# Redesigning an antibody Fv against an archaeal HMA domain-containing protein

The target is an HMA domain-containing protein from Archaea.

Target sequence: MPPERVVFAIRGLECASCAIDVGRALERIPGILEVNINYVIDKGYVEFDPARISWEVVSKALADRGYAAVRTR

Starting heavy (HC) and light (LC) chains, each numbered sequentially: VH: QVQLVQSGAEVKKPGSSVKVSCKASGDISSSRAISWVRQAPGQGLEWMGGIKLRSGTTNYAPKFQDTVTITADKSTNTVYMEMRSLRSEDTAVYYCASRPLYPVDGDYEEPWGQGTLVTVSS VL: QSALTQPASVSGSPGQSITISCTGTSSDGVDFDFVSWYQQHPGKAPKLMIFDVSKRASGVSNRFSGSKSGNTASLTISGLQVEDEADYYCSSFGSNGQIMVFGGGTKLTVL

The predicted pose of the binder on its target:
Amino acid sequence: MPPERVVFAIRGLECASCAIDVGRALERIPGILEVNINYVIDKGYVEFDPARISWEVVSKALADRGYAAVRTR
Amino acid sequence: QVQLVQSGAEVKKPGSSVKVSCKASGDISSSRAISWVRQAPGQGLEWMGGIKLRSGTTNYAPKFQDTVTITADKSTNTVYMEMRSLRSEDTAVYYCASRPLYPVDGDYEEPWGQGTLVTVSS
Amino acid sequence: QSALTQPASVSGSPGQSITISCTGTSSDGVDFDFVSWYQQHPGKAPKLMIFDVSKRASGVSNRFSGSKSGNTASLTISGLQVEDEADYYCSSFGSNGQIMVFGGGTKLTVL
Repeated sequence: MPPERVVFAIRGLECASCAIDVGRALERIPGILEVNINYVIDKGYVEFDPARISWEVVSKALADRGYAAVRTR
Repeated sequence: QVQLVQSGAEVKKPGSSVKVSCKASGDISSSRAISWVRQAPGQGLEWMGGIKLRSGTTNYAPKFQDTVTITADKSTNTVYMEMRSLRSEDTAVYYCASRPLYPVDGDYEEPWGQGTLVTVSS
Repeated sequence: QSALTQPASVSGSPGQSITISCTGTSSDGVDFDFVSWYQQHPGKAPKLMIFDVSKRASGVSNRFSGSKSGNTASLTISGLQVEDEADYYCSSFGSNGQIMVFGGGTKLTVL
């Protein structure tokens, strides 16, 4: 299956280093191919192997860290 | 439609500071951020930094980190940009712009102020 | 040099379509999922036309469209009109989404 890319809005980013730390945490999840967390506009994207992981898993990982995320694309 | 009205043009000497105001005609939603962007004569746009209105947190381009302070006064719907240690190369038009954050309320609009010319010369 | 490269100028005739490119590199940390396009007429503030690569801001004509491929974003203006003559800036984000950056701008001339 081709990689899936999800663009999302994220709430709870209260510092620039927090956005970096969230990105690194997501990158460690098996099946994640690329992550970007944009502190300036409170958005991000994730690219992943849909055979290994889903958006719902990524969204839960963000929620477990205190970040509400909503898929926008 | 919300309008952003900025304070008037200023002439400053090198080494001094300037504080530019940006007032919204309507209530500024806490779901928005205000950015400051400058444009030197005949040049392009340069992002300086911004403030998230819900949290009051600020973010600056590294070039401006030590000389620019952005603040907000929600009671007057006004955001301020103060720049210290002015140099002649800081002569520019300074713009404020309002940008929606997650999740947006209403239409996706990004109103800009009319710009404030700051001239730095001795 | 800006991290986002635009041609200095482009031109077209009324009724035609034109495309303005905005190119960066992945090594600059530019985020091409969050490209915006701004129109600026002389003496006026910039106006947001396109955000998130291809979404039109409120009230913007469907003659304006955006796209990307690789490290290049494109603004396309169809049915070119005299009032489209302006400077156009792309913007995105650098330093892993920590700062906003603008391209150097493109002057569009309608001949």

Nothing here is measured: structures and binding effects alike are computational predictions.

## 1. LC N96R

What does a long, positive side chain do in CDR-L3? LC N96R leaves predicted stability about the same. LC Asn96 only grazes target Asn36 and Ile37, whereas arginine forms a salt bridge with target Glu27. Meanwhile, LC Phe34 loses contact with target Asn38, which may offset the gain. The starting design remains the running best.

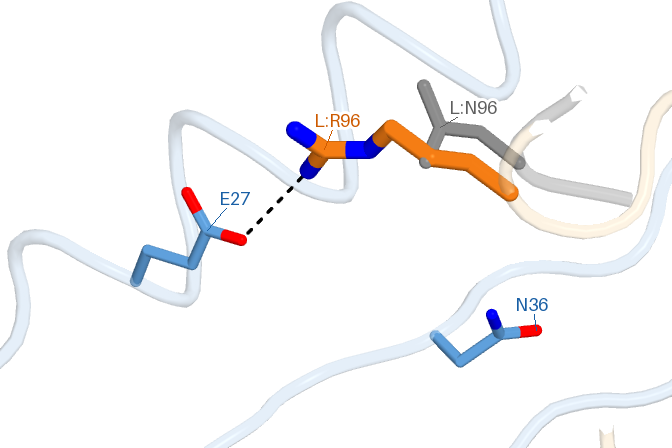
LC N96R near target Glu27 and Asn36, with the old side chain gray, the new one orange and target residues blue. Each close-up shows one of several predicted models, with close polar atoms joined by dashes; the text goes by what most predictions agree on, which may be fewer bonds.

## 2. HC P103T

Can threonine replace a proline in CDR-H3? HC P103T is predicted to destabilize the complex greatly and is dropped. HC Pro103 has no lasting target contact, and the variant cannot be placed reliably on the target, so contacts do not explain the loss.

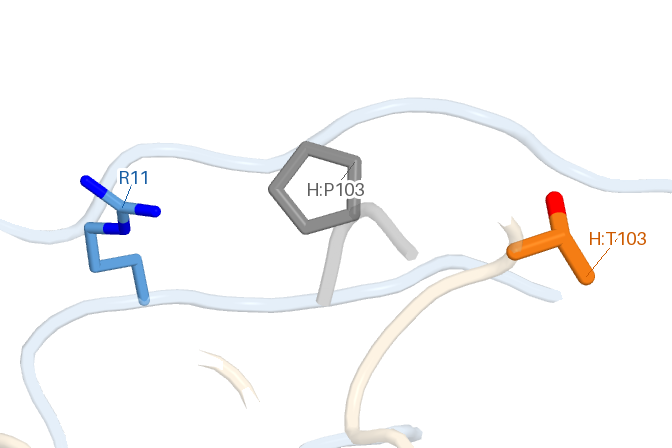
HC P103T laid onto the earlier design's pose, near target Arg11.

## 3. HC L101V and LC F93S

What if CDR-H3 and CDR-L3 each receive a smaller side chain? Together, HC L101V and LC F93S sharply destabilize the modelled complex, and neither is kept. HC Leu101 brushes target Val40, Ile41 and Asp42, while LC Phe93 rests against target Asn38, Val40 and Ile41. The variant has no dependable pose. Stripping an aromatic ring from this largely hydrophobic patch is a plausible cause, but the two substitutions cannot be judged separately.

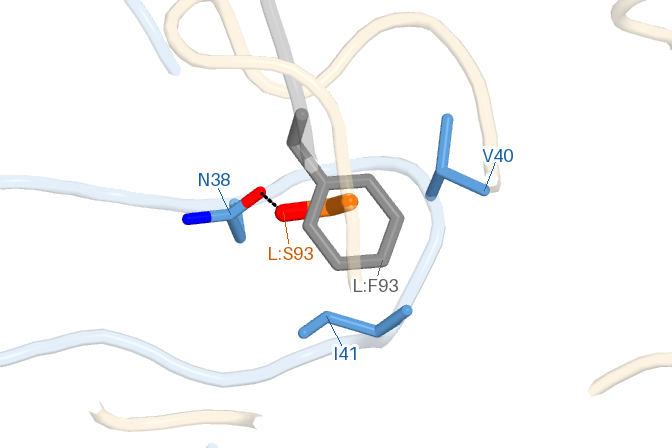
LC F93S with target Asn38, Val40 and Ile41.

## 4. HC R99S

How does CDR-H3 respond when arginine becomes serine? HC R99S makes little difference to predicted stability, and the running best stands. HC Arg99 lies against target Val40 and Ile41 and hydrogen-bonds to the Val40 backbone; serine holds no steady contact. Those interactions apparently bring little net benefit, perhaps because drawing a charged group out of water has its own cost.

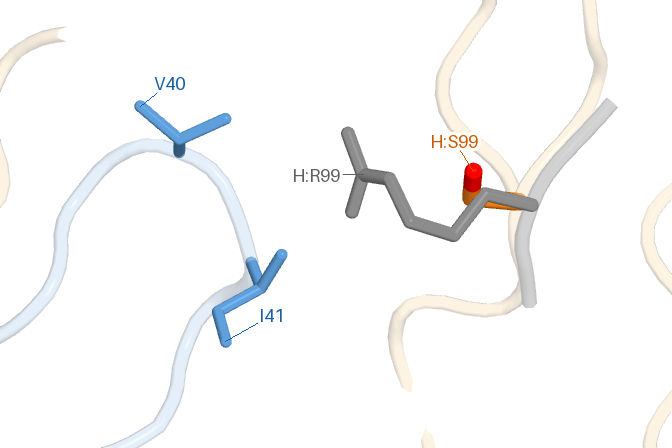
HC R99S beside target Val40 and Ile41.

## 5. HC T57I and HC Y102F

What happens when two hydroxyl-bearing side chains turn hydrophobic? HC T57I with HC Y102F is predicted to destabilize the complex, so both are discarded. In CDR-H2, threonine skims target Glu14 and Tyr39, while isoleucine presses against Glu14. In CDR-H3, tyrosine covers target Ala9, Ile10 and Arg11, but phenylalanine meets target Val70 instead. The shifted ring or a nonpolar group beside a carboxylate could be responsible; this step isolates neither.

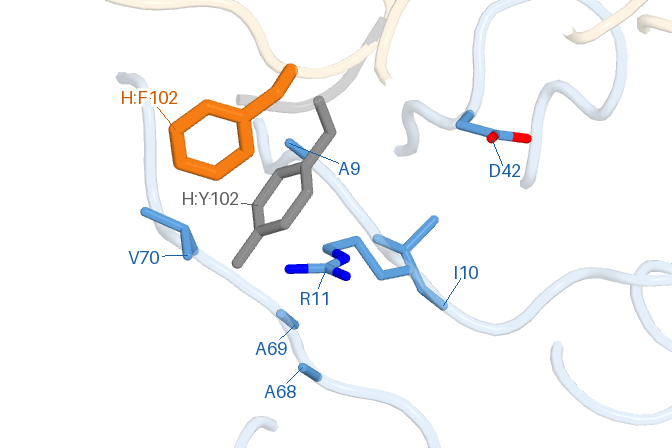
HC Y102F among target Ala9, Ile10, Arg11 and Val70.

## 6. LC Q98K

Does lysine suit a glutamine's place in CDR-L3? LC Q98K destabilizes the predicted complex and is set aside. LC Gln98 leans on Ile20 in a target helix, whereas lysine makes only glancing contact with target Val40. A neutral side chain may sit more comfortably against that hydrophobic helix residue.

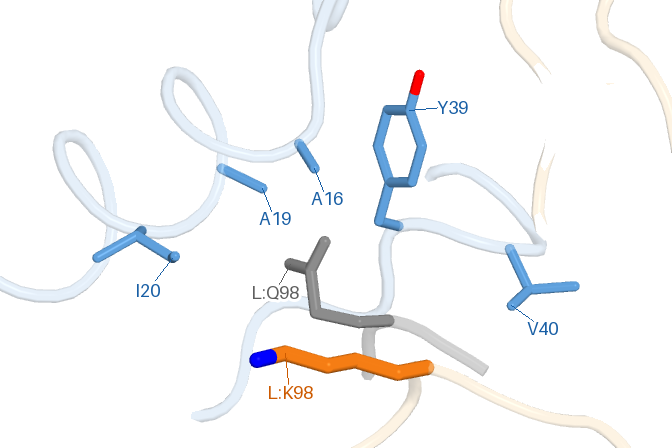
LC Q98K with target Ala16, Ala19, Ile20, Tyr39 and Val40.

## 7. HC K52V

Could compact valine serve in place of lysine in CDR-H2? A large predicted destabilization follows HC K52V, so lysine stays. HC Lys52 lies along target Tyr39, hydrogen-bonds to its backbone and forms a salt bridge with target Asp42. Valine yields no trustworthy pose, probably because its side chain can supply neither polar interaction.

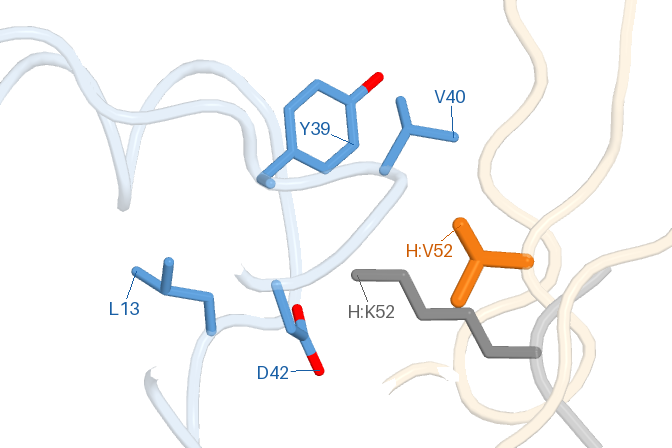
HC K52V near target Leu13, Tyr39, Val40 and Asp42.

## 8. HC K52I

What about the larger isoleucine at the same position? HC K52I is also predicted to destabilize the complex severely and is rejected. Again, no reliable pose emerges. An extra carbon cannot replace the bonds to target Tyr39 and Asp42, suggesting that this site needs lysine's reach and charged tip.

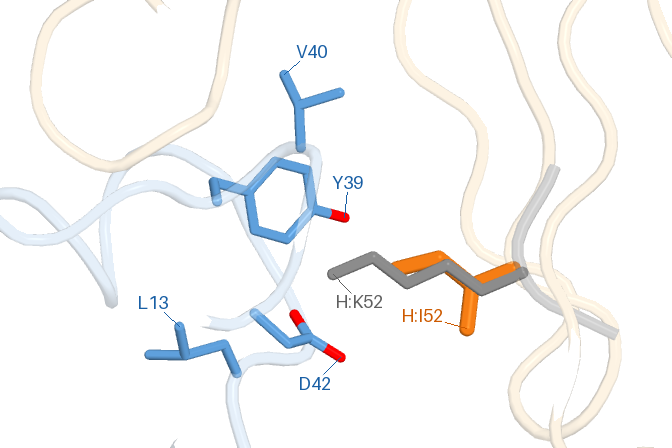
HC K52I laid onto the earlier design's pose, with target Leu13, Tyr39, Val40 and Asp42.

## 9. LC F34W

How does a bigger aromatic ring fare in CDR-L1? With LC F34W, computed stability is essentially unchanged, and phenylalanine stays. Both rings contact target Val7, Asn38, Ile41, Lys43 and Gly44. Tryptophan adds a hydrogen bond to target Asn36, and LC Gly97 gains a backbone hydrogen bond with target Val40. However, LC Asp33 loses its salt bridge to target Arg73, so the changes may cancel.

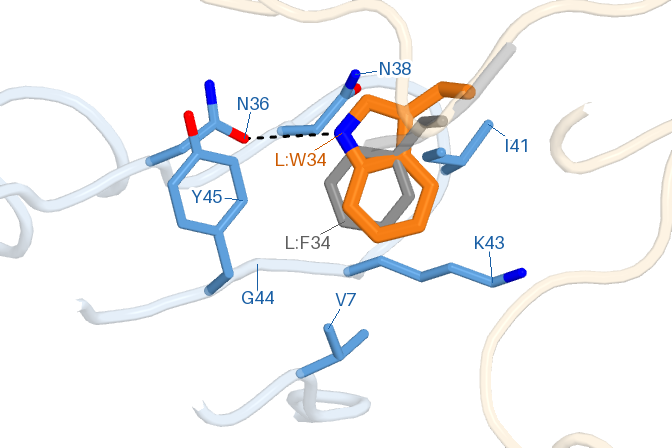
LC F34W against target Val7, Asn36, Asn38, Ile41, Lys43, Gly44 and Tyr45.

## 10. LC M100Q

What comes of exchanging methionine for polar glutamine in CDR-L3? LC M100Q is predicted to stabilize the complex and joins the running best. Methionine has no persistent target contact, and glutamine only just reaches target Val40. Such a faint contact does not explain the gain; an effect on the antibody's own loops is possible.

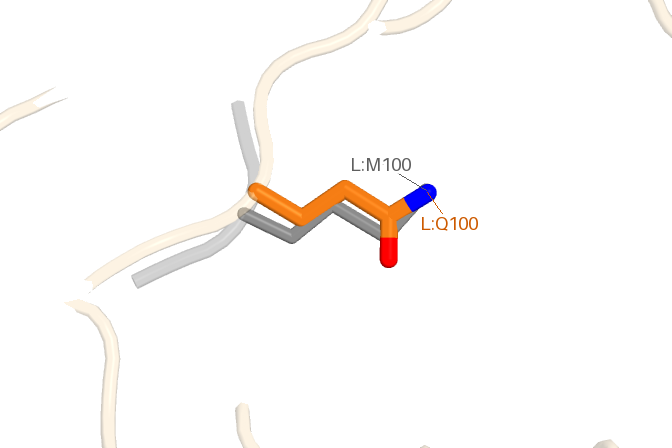
LC M100Q, with no target residue close enough to be drawn.

## 11. LC G97L

What if a CDR-L3 glycine acquires a side chain? LC G97L destabilizes the modelled complex and is not carried forward. Glycine's backbone hydrogen bond with target Tyr39 gives way to leucine packing against target Asn36, Ile37 and Asn38. Elsewhere, HC Ser55 and HC Thr57 gain contacts with target Glu14, while HC Tyr102 loses target Ala9 and Ile10. The added bulk seems to shift the interface at the expense of more useful interactions.

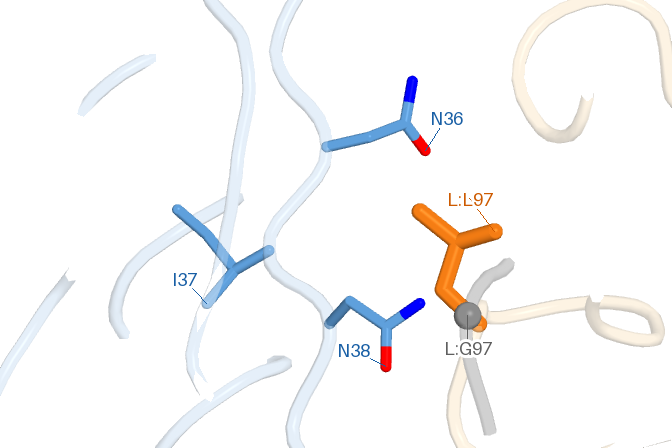
LC G97L beside target Asn36, Ile37 and Asn38.

## 12. LC D52E

Does the length of an acidic side chain matter in CDR-L2? LC D52E is predicted to be roughly neutral, leaving the running best as it is. Both aspartate and glutamate nestle against target Lys43 and form a salt bridge with it. Glutamate also pairs with target Arg73, but that extra bridge brings no evident benefit.

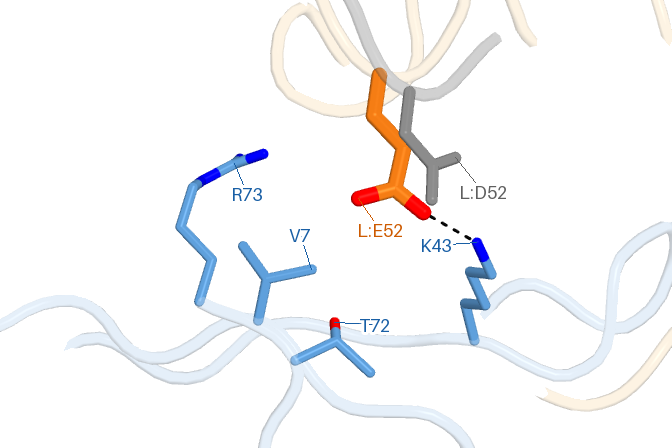
LC D52E with target Val7, Lys43, Thr72 and Arg73.

## 13. LC D52S

Can uncharged serine fill the same position? LC D52S strongly destabilizes the predicted complex, so aspartate remains. Serine cannot form the salt bridge to target Lys43, and the variant finds no convincing placement. Since glutamate is tolerated, negative charge appears to matter more here than exact length.

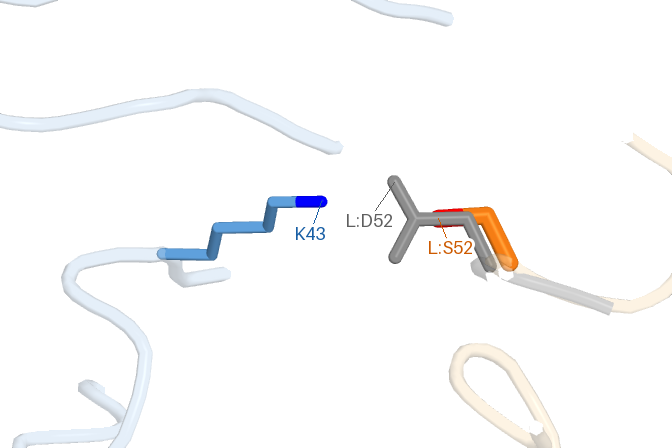
LC D52S laid onto the earlier design's pose, beside target Lys43.

## 14. HC T57S and HC P103F

What follows from trimming a CDR-H2 side chain while adding an aromatic one to CDR-H3? HC T57S and HC P103F together are predicted to stabilize the complex, and both enter the running best. Serine keeps the hydrogen bond that threonine now makes to target Tyr39 and adds one to the backbone of target Glu14. Phenylalanine lightly touches target Ala9, Lys43 and Thr72, where proline has no steady partner. LC Gln98 also regains contact with target Ile20.

Either substitution could drive the gain. Still, the loss in step 2 evidently does not mean that HC position 103 requires proline.

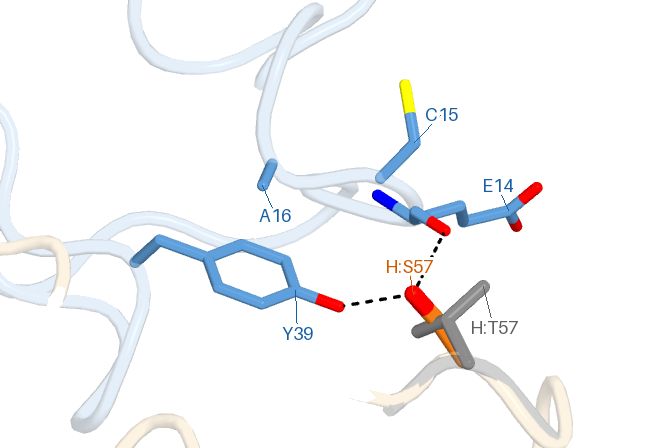
HC T57S near target Glu14, Cys15, Ala16 and Tyr39.

## 15. LC D33E

What does lengthening an aspartate do in CDR-L1? LC D33E stabilizes the computed complex and is kept. Both side chains form salt bridges with target Arg5 and Arg73. Aspartate also contacts target Val7, whereas glutamate lies against target Arg5 and Tyr45, and neighboring LC Phe34 now reaches Tyr45 too. The extra methylene probably improves packing while preserving the charge pairs.

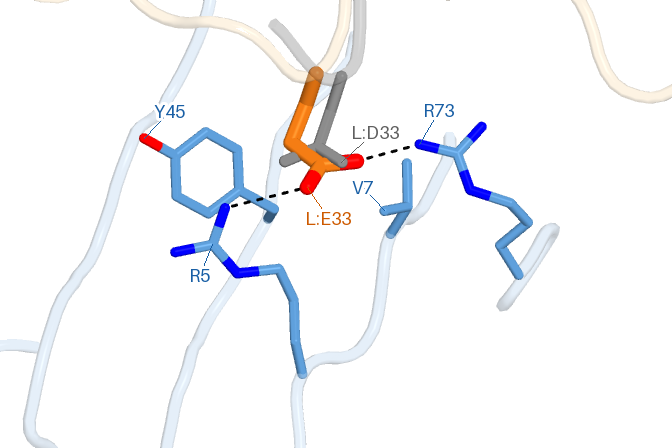
LC D33E with target Arg5, Val7, Tyr45 and Arg73.

## The resulting design and what the target wants

The overall best design carries HC T57S, HC P103F, LC D33E and LC M100Q. Its complex is confidently modelled and predicted to be far more stable than the starting one.

Final sequences: VH: QVQLVQSGAEVKKPGSSVKVSCKASGDISSSRAISWVRQAPGQGLEWMGGIKLRSGSTNYAPKFQDTVTITADKSTNTVYMEMRSLRSEDTAVYYCASRPLYFVDGDYEEPWGQGTLVTVSS VL: QSALTQPASVSGSPGQSITISCTGTSSDGVDFEFVSWYQQHPGKAPKLMIFDVSKRASGVSNRFSGSKSGNTASLTISGLQVEDEADYYCSSFGSNGQIQVFGGGTKLTVL

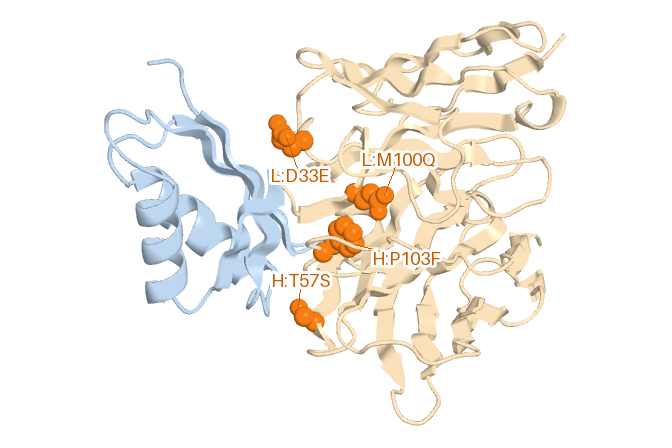
The whole final complex, with the target pale blue, the binder pale orange and side chains that differ from the start as orange spheres.

The predictions favor complementary charges at specific sites: lysine at HC 52 for target Asp42 and the Tyr39 backbone, either acidic residue at LC 52 for target Lys43, and glutamate at LC 33 for target Arg5 and Arg73.

Aromatic rings supply much of the modelled packing. LC Phe34 and LC Phe93 cover the patch around target Asn38 and Ile41, while HC Tyr102 lies across target Ala9 to Arg11, although the latter two are changed only in paired substitutions. In CDR-L3, the predictions prefer glycine at LC 97 for backbone pairing with target Tyr39, and glutamine at LC 98 and LC 100. They also favor small, polar HC Ser57 together with aromatic HC Phe103.

They argue against branched hydrophobic residues at HC 52, serine at LC 52, bulk at LC 97, lysine at LC 98 and threonine at HC 103. An added salt bridge or hydrogen bond does not by itself ensure a predicted gain, so weigh each new contact against what it displaces.